Side-chain edits in a minibinder against an acid protease

The target was an acid protease with the sequence: MSSLKSFLLDKKYKALKMNSTETNHFECKVLINDVEGSFIIDTGASSSCIDFCYAEHFNLFSEDSNIRAAGAGATNMLTKTSTRNKVSIGKWTKKKVDLILFDLSHVNKALSDHDAELVHGIIGADILKRGKAVIDYKTSRLYLK

The starting minibinder had the sequence: PSPEIQSLLEEIDRLYEEAERAGPEERREIYAEIRRLMQELKELAEREAGDDGFKWIFIFFEV

Co-folded model of the target and the binder:
Amino acid sequence: MSSLKSFLLDKKYKALKMNSTETNHFECKVLINDVEGSFIIDTGASSSCIDFCYAEHFNLFSEDSNIRAAGAGATNMLTKTSTRNKVSIGKWTKKKVDLILFDLSHVNKALSDHDAELVHGIIGADILKRGKAVIDYKTSRLYLK
Amino acid sequence: PSPEIQSLLEEIDRLYEEAERAGPEERREIYAEIRRLMQELKELAEREAGDDGFKWIFIFFEV
């Protein structure tokens, strides 16, 4: 009998076990430019982003952006863009990845108010689509190709 | 942004602040309203695409 994991590994997917937060989100460790951080996996986010305060931490080169962000509990959502980043999630690695710098203080306040650990950023639909993601809620696994 | 978009953004922000103070049942209802307004905002932003040269991304987060 074939399992979902063995089926996807046969198709050259990389598997990663995620953690479930106190707020019932999936979280995993992600390397940005070889620096480790904690990230929410959020299919409700159209783009992946990192809190402004971690730009130097992840060695991001930021530029002004014509992108506005809406949601996450704040208005007037100015962003910056960072390009040419290396992103690793488990054994899955991609280069030349664009990331959005965005104020995530409201996300982290909500997490803190519910006794969840803070995060550095959010992995959204852009990266998930690039990796042809499969999310297995039963086993808390993320598969990327 | 247009006055319509700015008004939606302000209402969404106000609702997030309300949700922070709400109990679980009320918070669930507030998040349902935020989702509805985010869809309205997405449709409005799509109609106005290109007017000011701004692109929009949407991040819905709920606890």

All structures and binding outcomes described here were computed, and none was checked by experiment.

The first step, L9M+E18R+F54I, was predicted to improve binding. In the binder's first helix, Leu9 had rested on target Ala70, whereas Met9 lay against target Thr75 and Asn76 and made a backbone hydrogen bond to Thr75. Binder Ile12 and Trp56 also gained contacts with this target loop. Binder Arg18 had no lasting partner, and Ile54 only grazed target Asn66 and Arg68, where the phenylalanine had packed. Closer engagement of the loop may explain the gain, although no edit was isolated. This variant became the parent, the best design so far and the basis for further edits.

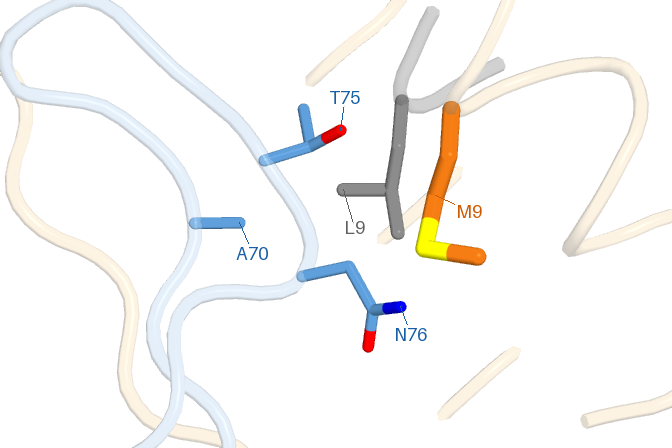
L9M near target Ala70, Thr75 and Asn76, with the old side chain gray, the new one orange and target residues blue. Here and below, any dashes link polar atoms that lie close in one sampled model; the text goes by what most predictions agree on, which may be fewer bonds.

I59V left predicted binding essentially unchanged and was not kept. In the binder's strand, valine preserved the packing against target Ala45, Ala72 and Phe102 and the backbone pairing with Ala70 and Ala72. Both side chains are hydrophobic and beta-branched, and isoleucine's extra carbon appeared dispensable.

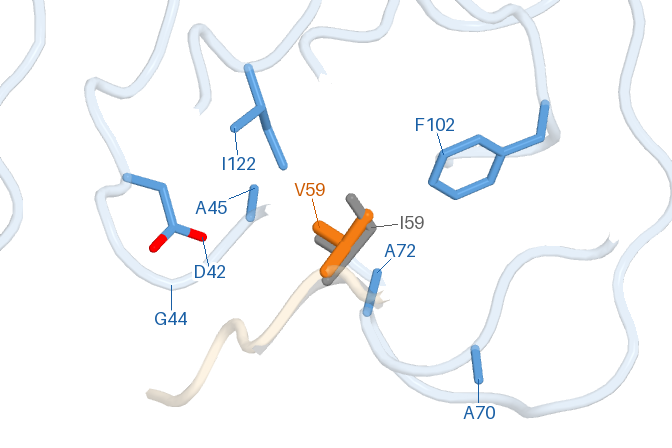
I59V among target residues including Ala45, Ala70, Ala72 and Phe102.

F60E outperformed the parent in silico and was carried forward. Just beyond the binder's strand, Glu60 packed on target Gly44 and paired with its backbone, as the phenylalanine had, while binder Met38 lost touch with target Gly71. These contacts did not explain the gain, though the site may suit an acidic group better than an aromatic ring.

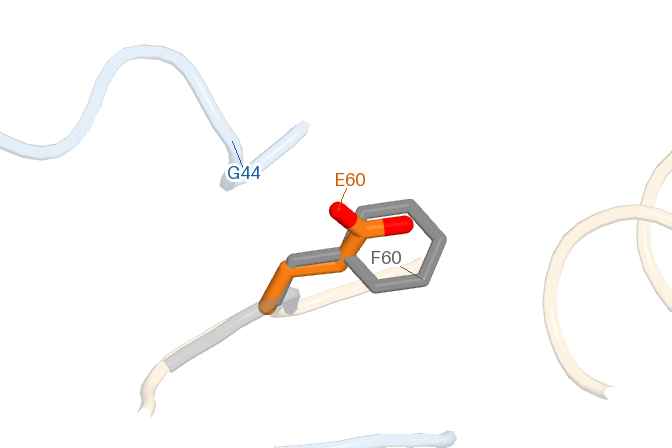
F60E beside target Gly44.

D13L+Y16V was predicted to impair binding severely, and the binder could no longer be placed reliably. In the parent's first helix, Asp13 had hydrogen-bonded to target Thr75, and Tyr16 had covered target Gly71, Gly73 and Ala74. A leucine side chain cannot form such bonds and valine lacks the ring's reach, so either loss could have mattered.

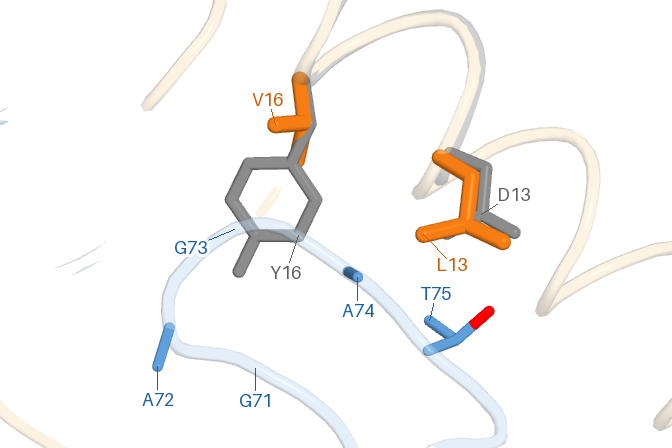
Y16V+D13L laid onto the parent's pose, beside target residues Gly71 to Thr75.

With D13Y+W56D, the design underperformed by a wide margin in silico and gave no trustworthy bound arrangement. The edits replaced the small polar partner of target Thr75 with a bulky ring, and removed the strand tryptophan that had lain against target Arg68, Ala70 and Asn76. Any attraction between the new aspartate and target Arg68 was apparently insufficient to compensate.

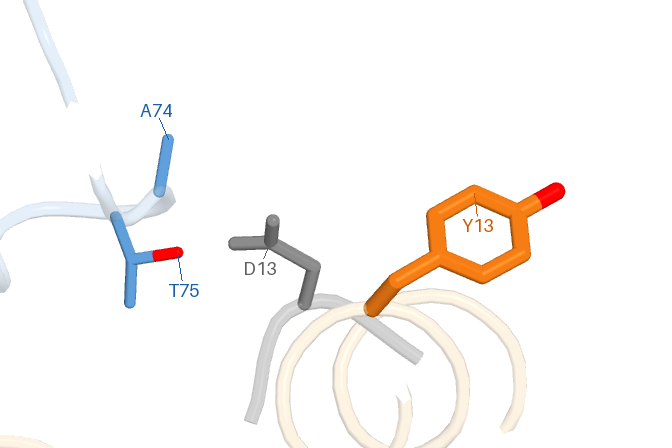
D13Y superimposed on the parent's pose, near target Ala74 and Thr75.

P1M+I5M was predicted to improve binding and gave the new parent. At the binder's amino terminus, neither original residue had held a steady contact. Met1 merely brushed target Asn76 and Met5 stayed off the interface, while binder Trp56 gained packing on target Ala69. The benefit may have been indirect, but the contacts left its cause uncertain.

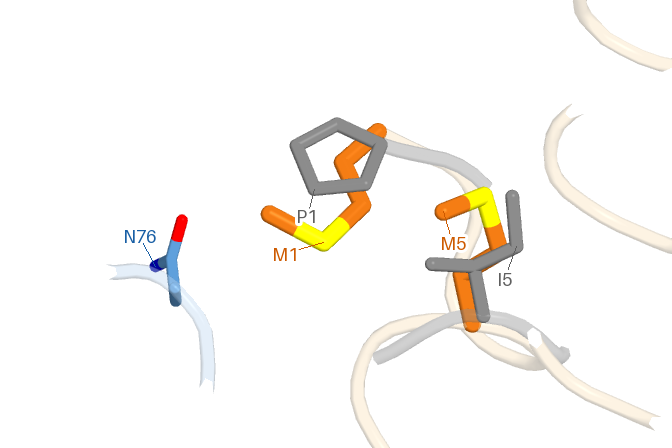
P1M+I5M with target Asn76.

The strand edits W56M+I57V+I59V underperformed the parent in silico. Binder Met56 only skimmed the target, where tryptophan had packed on Arg68, Ala69, Ala70 and Asn76. Binder Val57 no longer reached target Ile100, and Val59 exchanged packing on target Ala72 for Cys49. The backbone bonds from binder Gly53 and Lys55 to target Asn66 also disappeared, suggesting that the smaller side chains let one end of the strand loosen.

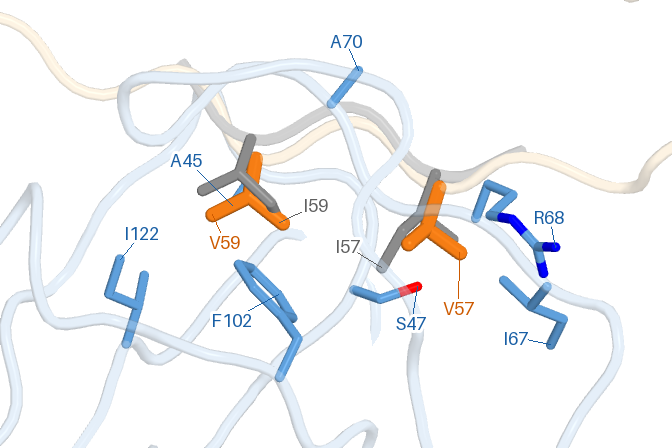
I59V+I57V among target residues including Ala45, Ser47, Ile67 and Phe102.

M38E+F61L was predicted to impair binding greatly. In the binder's second helix, Glu38 put a charge where methionine had packed on target Ala70, and it lost that contact. In the binder's tail, Leu61 retained target His25, Ile40 and Val107 and added Asp42, but gave up Ala72 and Leu111. Some hydrogen bonding to target Thr75 was lost too. Poorer hydrophobic packing at either position was a plausible cause.

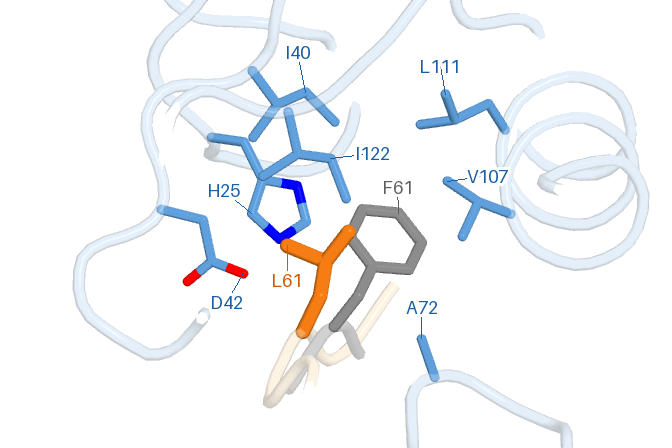
F61L with target residues including His25, Ile40, Asp42, Val107 and Leu111.

On its own, W56M underperformed heavily in silico. The tryptophan's broad packing shrank to glancing contact with target Arg68 and Ala70, and binder Gly53 lost its bond to target Asn66. Farther away, binder Arg27 lost its hydrogen bond to target His114, and binder Phe61 left target Ile40. This step isolated the value of Trp56, whose rigid, flat ring probably seated the strand better than a flexible chain could. The contacts did not reveal why the edit had cost less alongside the valines.

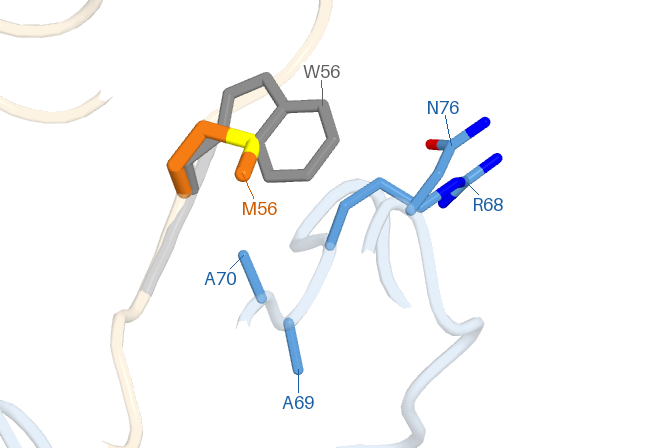
W56M against target Arg68, Ala69, Ala70 and Asn76.

For I54F+K55Q+E60K, the prediction was a large impairment of binding. Binder Phe54 added packing on target Asn66, Gln55 kept its backbone pairing and reached target Ile67, and Lys60 still held target Gly44, so the contacts offered no explanation. Charge reversal at binder position 60 would fit the earlier benefit of glutamate, but could not be separated from the other edits.

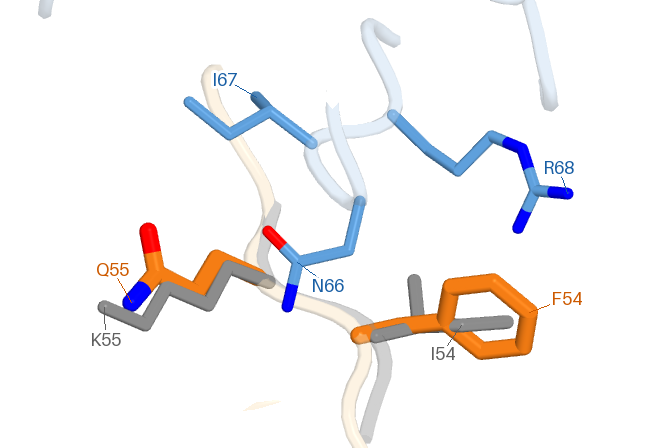
K55Q+I54F alongside target Asn66, Ile67 and Arg68.

D13F+M38F strongly underperformed the parent in silico. Binder Phe13 lacked the aspartate's hydrogen bonds and only brushed target Gly73, Ala74 and Thr75, while neighbouring binder residues Met9 and Ile12 lost contacts with the same loop. Binder Phe38 kept target Ala70 and added Gly71. The loosened first helix therefore seemed the likelier cause.

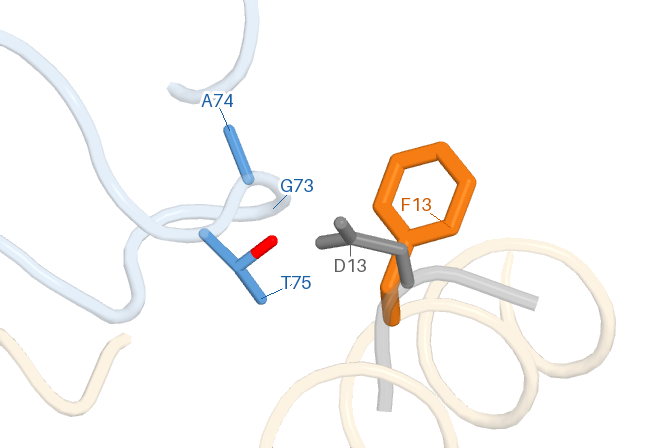
D13F facing target Gly73, Ala74 and Thr75.

R21T made no appreciable difference to predicted binding, and the parent was retained. Neither arginine nor threonine at this position in the binder's first helix engaged the target consistently.

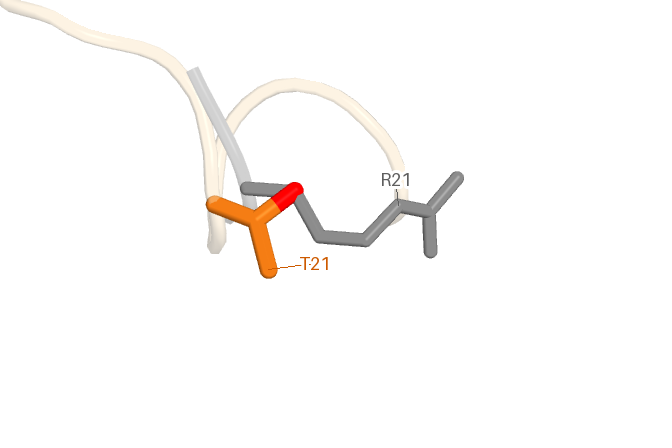
R21T, with no target residue close enough to be drawn.

G53Q+E60Q+F61W was predicted to impair binding. Binder Gln53 and Gln60 preserved the backbone bonds to target Asn66 and Gly44, respectively. Binder Trp61 gained a hydrogen bond to target His25 and packing on Ala110, kept Leu111 and lost Ala72. The bond between binder Arg27 and target His114 also went. The larger ring, the missing negative charge or the loss of glycine's flexibility might each have outweighed the new contacts.

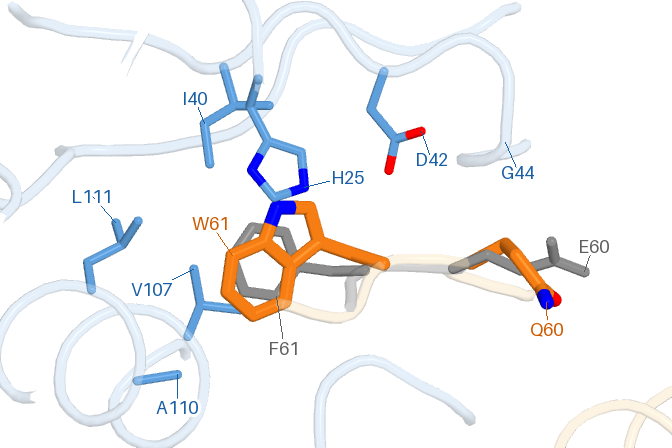
F61W+E60Q among target residues including His25, Gly44, Val107, Ala110 and Leu111.

The variant carrying F58Y+F61M underperformed badly in silico. Binder Tyr58 reproduced the phenylalanine's backbone bonds to target Ser46 and its packing on Ala70. Binder Met61, however, lost target Ala72 and Leu111, and Arg27 again parted from target His114. Methionine may have filled the hydrophobic pocket less well than a ring, although a cost from the tyrosine hydroxyl could not be excluded.

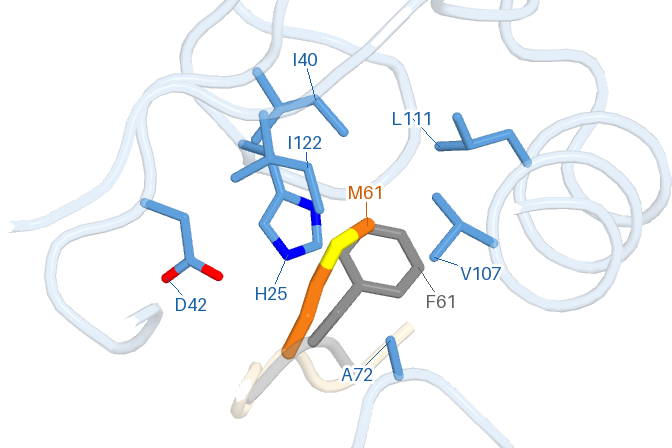
F61M with target residues including His25, Ile40, Ala72, Val107 and Leu111.

R27Y+M38H+F61I was predicted to impair binding sharply. In the binder's second helix, Tyr27 did not replace the arginine's bond to target His114, while the more polar His38 still met target Ala70. Binder Ile61 fell short of target Leu111, and binder Val63 shifted from target His114 to that leucine. Every non-aromatic replacement of binder Phe61 had thus lost the same contact, though always in company with other edits.

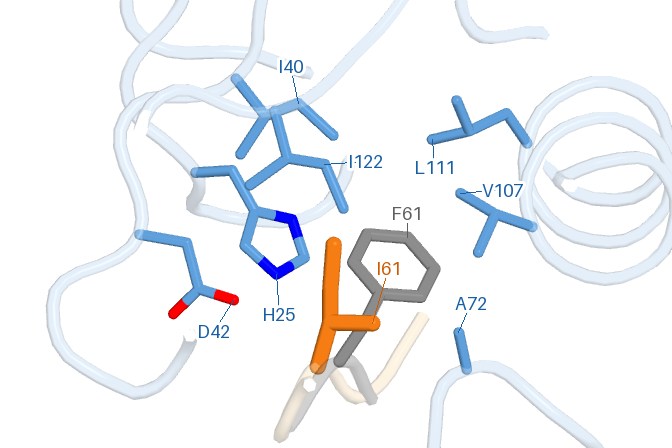
F61I surrounded by target residues including Ile40, Ala72, Val107 and Leu111.

E40R performed on a par with the parent in silico and was not adopted. This site in the binder's second helix had no stable target contact before or after, which probably explains why it tolerated a charge reversal.

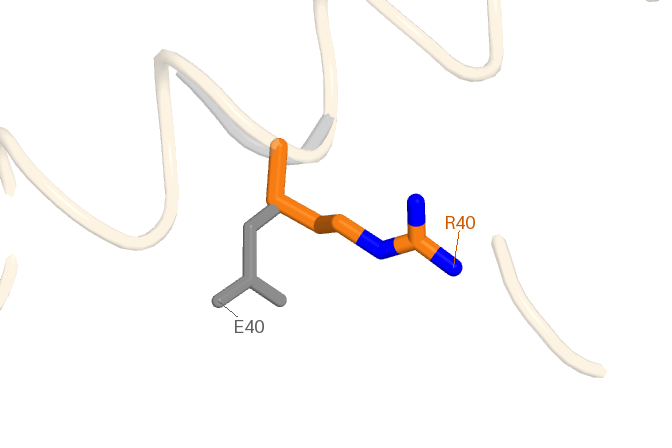
E40R, with no target residue within drawing distance.

W56D+I57W was predicted to impair binding drastically, leaving no dependable model of the complex. Besides removing the binder's Trp56 ring, it put a much larger side chain where Ile57 had fitted among target Ser47, Ile67, Ala69 and Ile100. Crowding there may have added to the damage, and a tryptophan one position along was evidently no substitute.

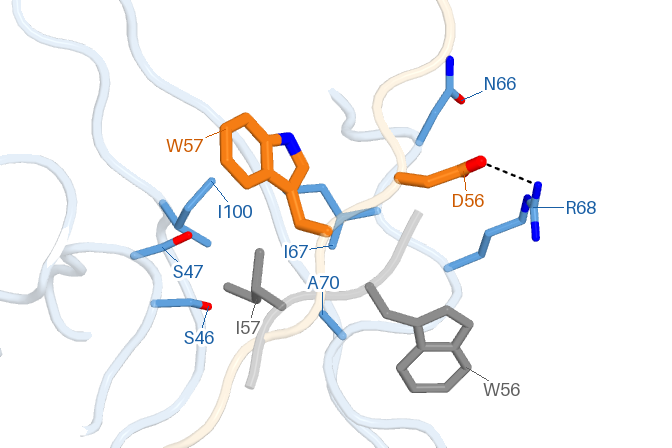
I57W+W56D laid onto the parent's pose, with target residues including Ser47, Ile67, Arg68 and Ile100.

R27I+F58Y+E62K also underperformed greatly in silico, and its position on the target was uncertain. In the parent, Arg27 had bonded to target His114, Phe58 had paired with target Ser46, and Glu62 had made a backbone bond to target His25. A lost polar partner, an added hydroxyl and a reversed charge in the tail were all possible contributors.

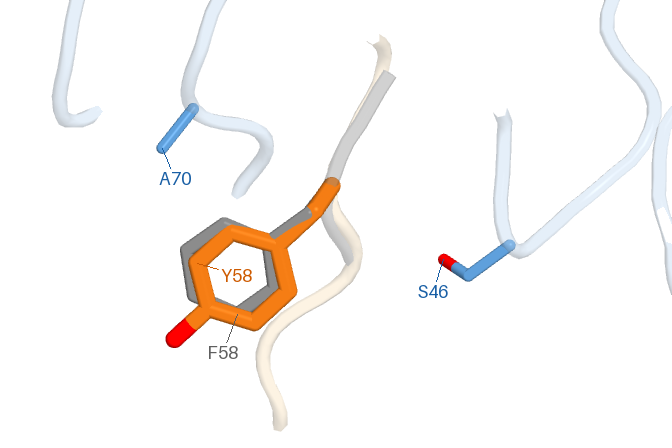
F58Y superimposed on the parent's pose, beside target Ser46 and Ala70.

Y16N+K55Y+F58I was predicted to impair binding severely. Binder Asn16 bonded to the backbone of target Ala72 but surrendered the tyrosine's packing on Gly71 and Ala74. Binder Tyr55 and Ile58 kept their backbone pairing, the former adding packing on target Asn66 and the latter losing it on Ala70. Although the second helix gained contacts with target Gly71 and Ala72, hydrogen bonds to target Thr75 and His114 were lost. The helices may have settled less favorably without the rings at positions 16 and 58.

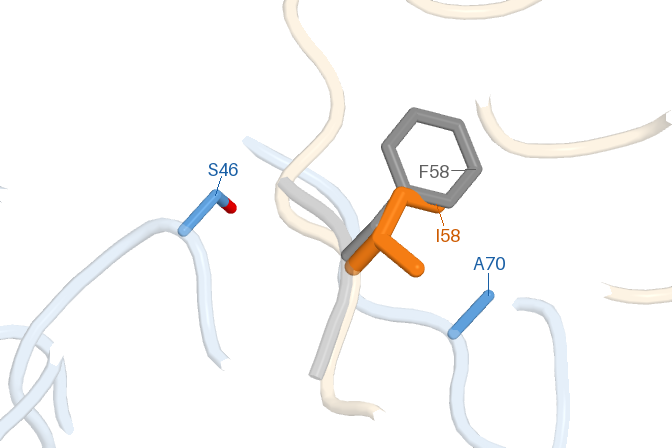
F58I with target Ser46 and Ala70.

The best design overall emerged from the sixth step and carried P1M+I5M+L9M+E18R+F54I+F60E. It far outperformed the starting design in silico, and its interface was modelled with confidence.

Its sequence was: MSPEMQSLMEEIDRLYERAERAGPEERREIYAEIRRLMQELKELAEREAGDDGIKWIFIEFEV

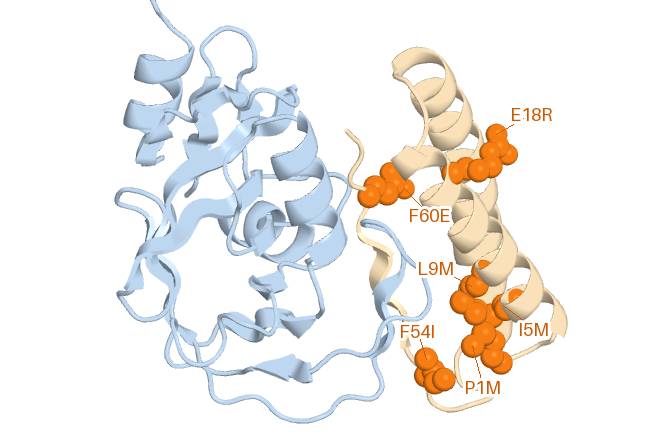
The whole final complex, with the target pale blue, the binder pale orange and side chains that differ from the start as orange spheres.

The predictions favored a binder whose strand and tail paired with the target's backbone on both sides, along target Asn66 to Ala72 and at Gly44 and Ser46. Backbone pairing alone was not enough, since several poor variants preserved it. The clearest side-chain preference was for tryptophan at binder position 56. Branched hydrophobic residues suited positions 57 and 59, with isoleucine retained at the first and either isoleucine or valine accepted at the second. Glutamate was preferred to phenylalanine at 60. Phenylalanine remained the favored choice at 58, against target Ala70, and at 61, in the pocket lined by target His25, Ile40, Ala72, Val107 and Leu111, although that evidence came only from combined edits.

In the binder's helices, the predictions favored Met9 and a small hydrogen-bonding Asp13 at target Thr75, an aromatic Tyr16 over the target's glycine-rich loop, a hydrophobic Met38 on target Ala70, and a long polar Arg27 reaching target His114, again as inferred from combined edits. They argued against removing the interface rings, placing bulky or nonpolar residues at binder position 13 and, more tentatively, enlarging position 57 or introducing lysine at 60 or 62. Binder positions 21 and 40, away from the interface, accepted the edits tried with little predicted effect.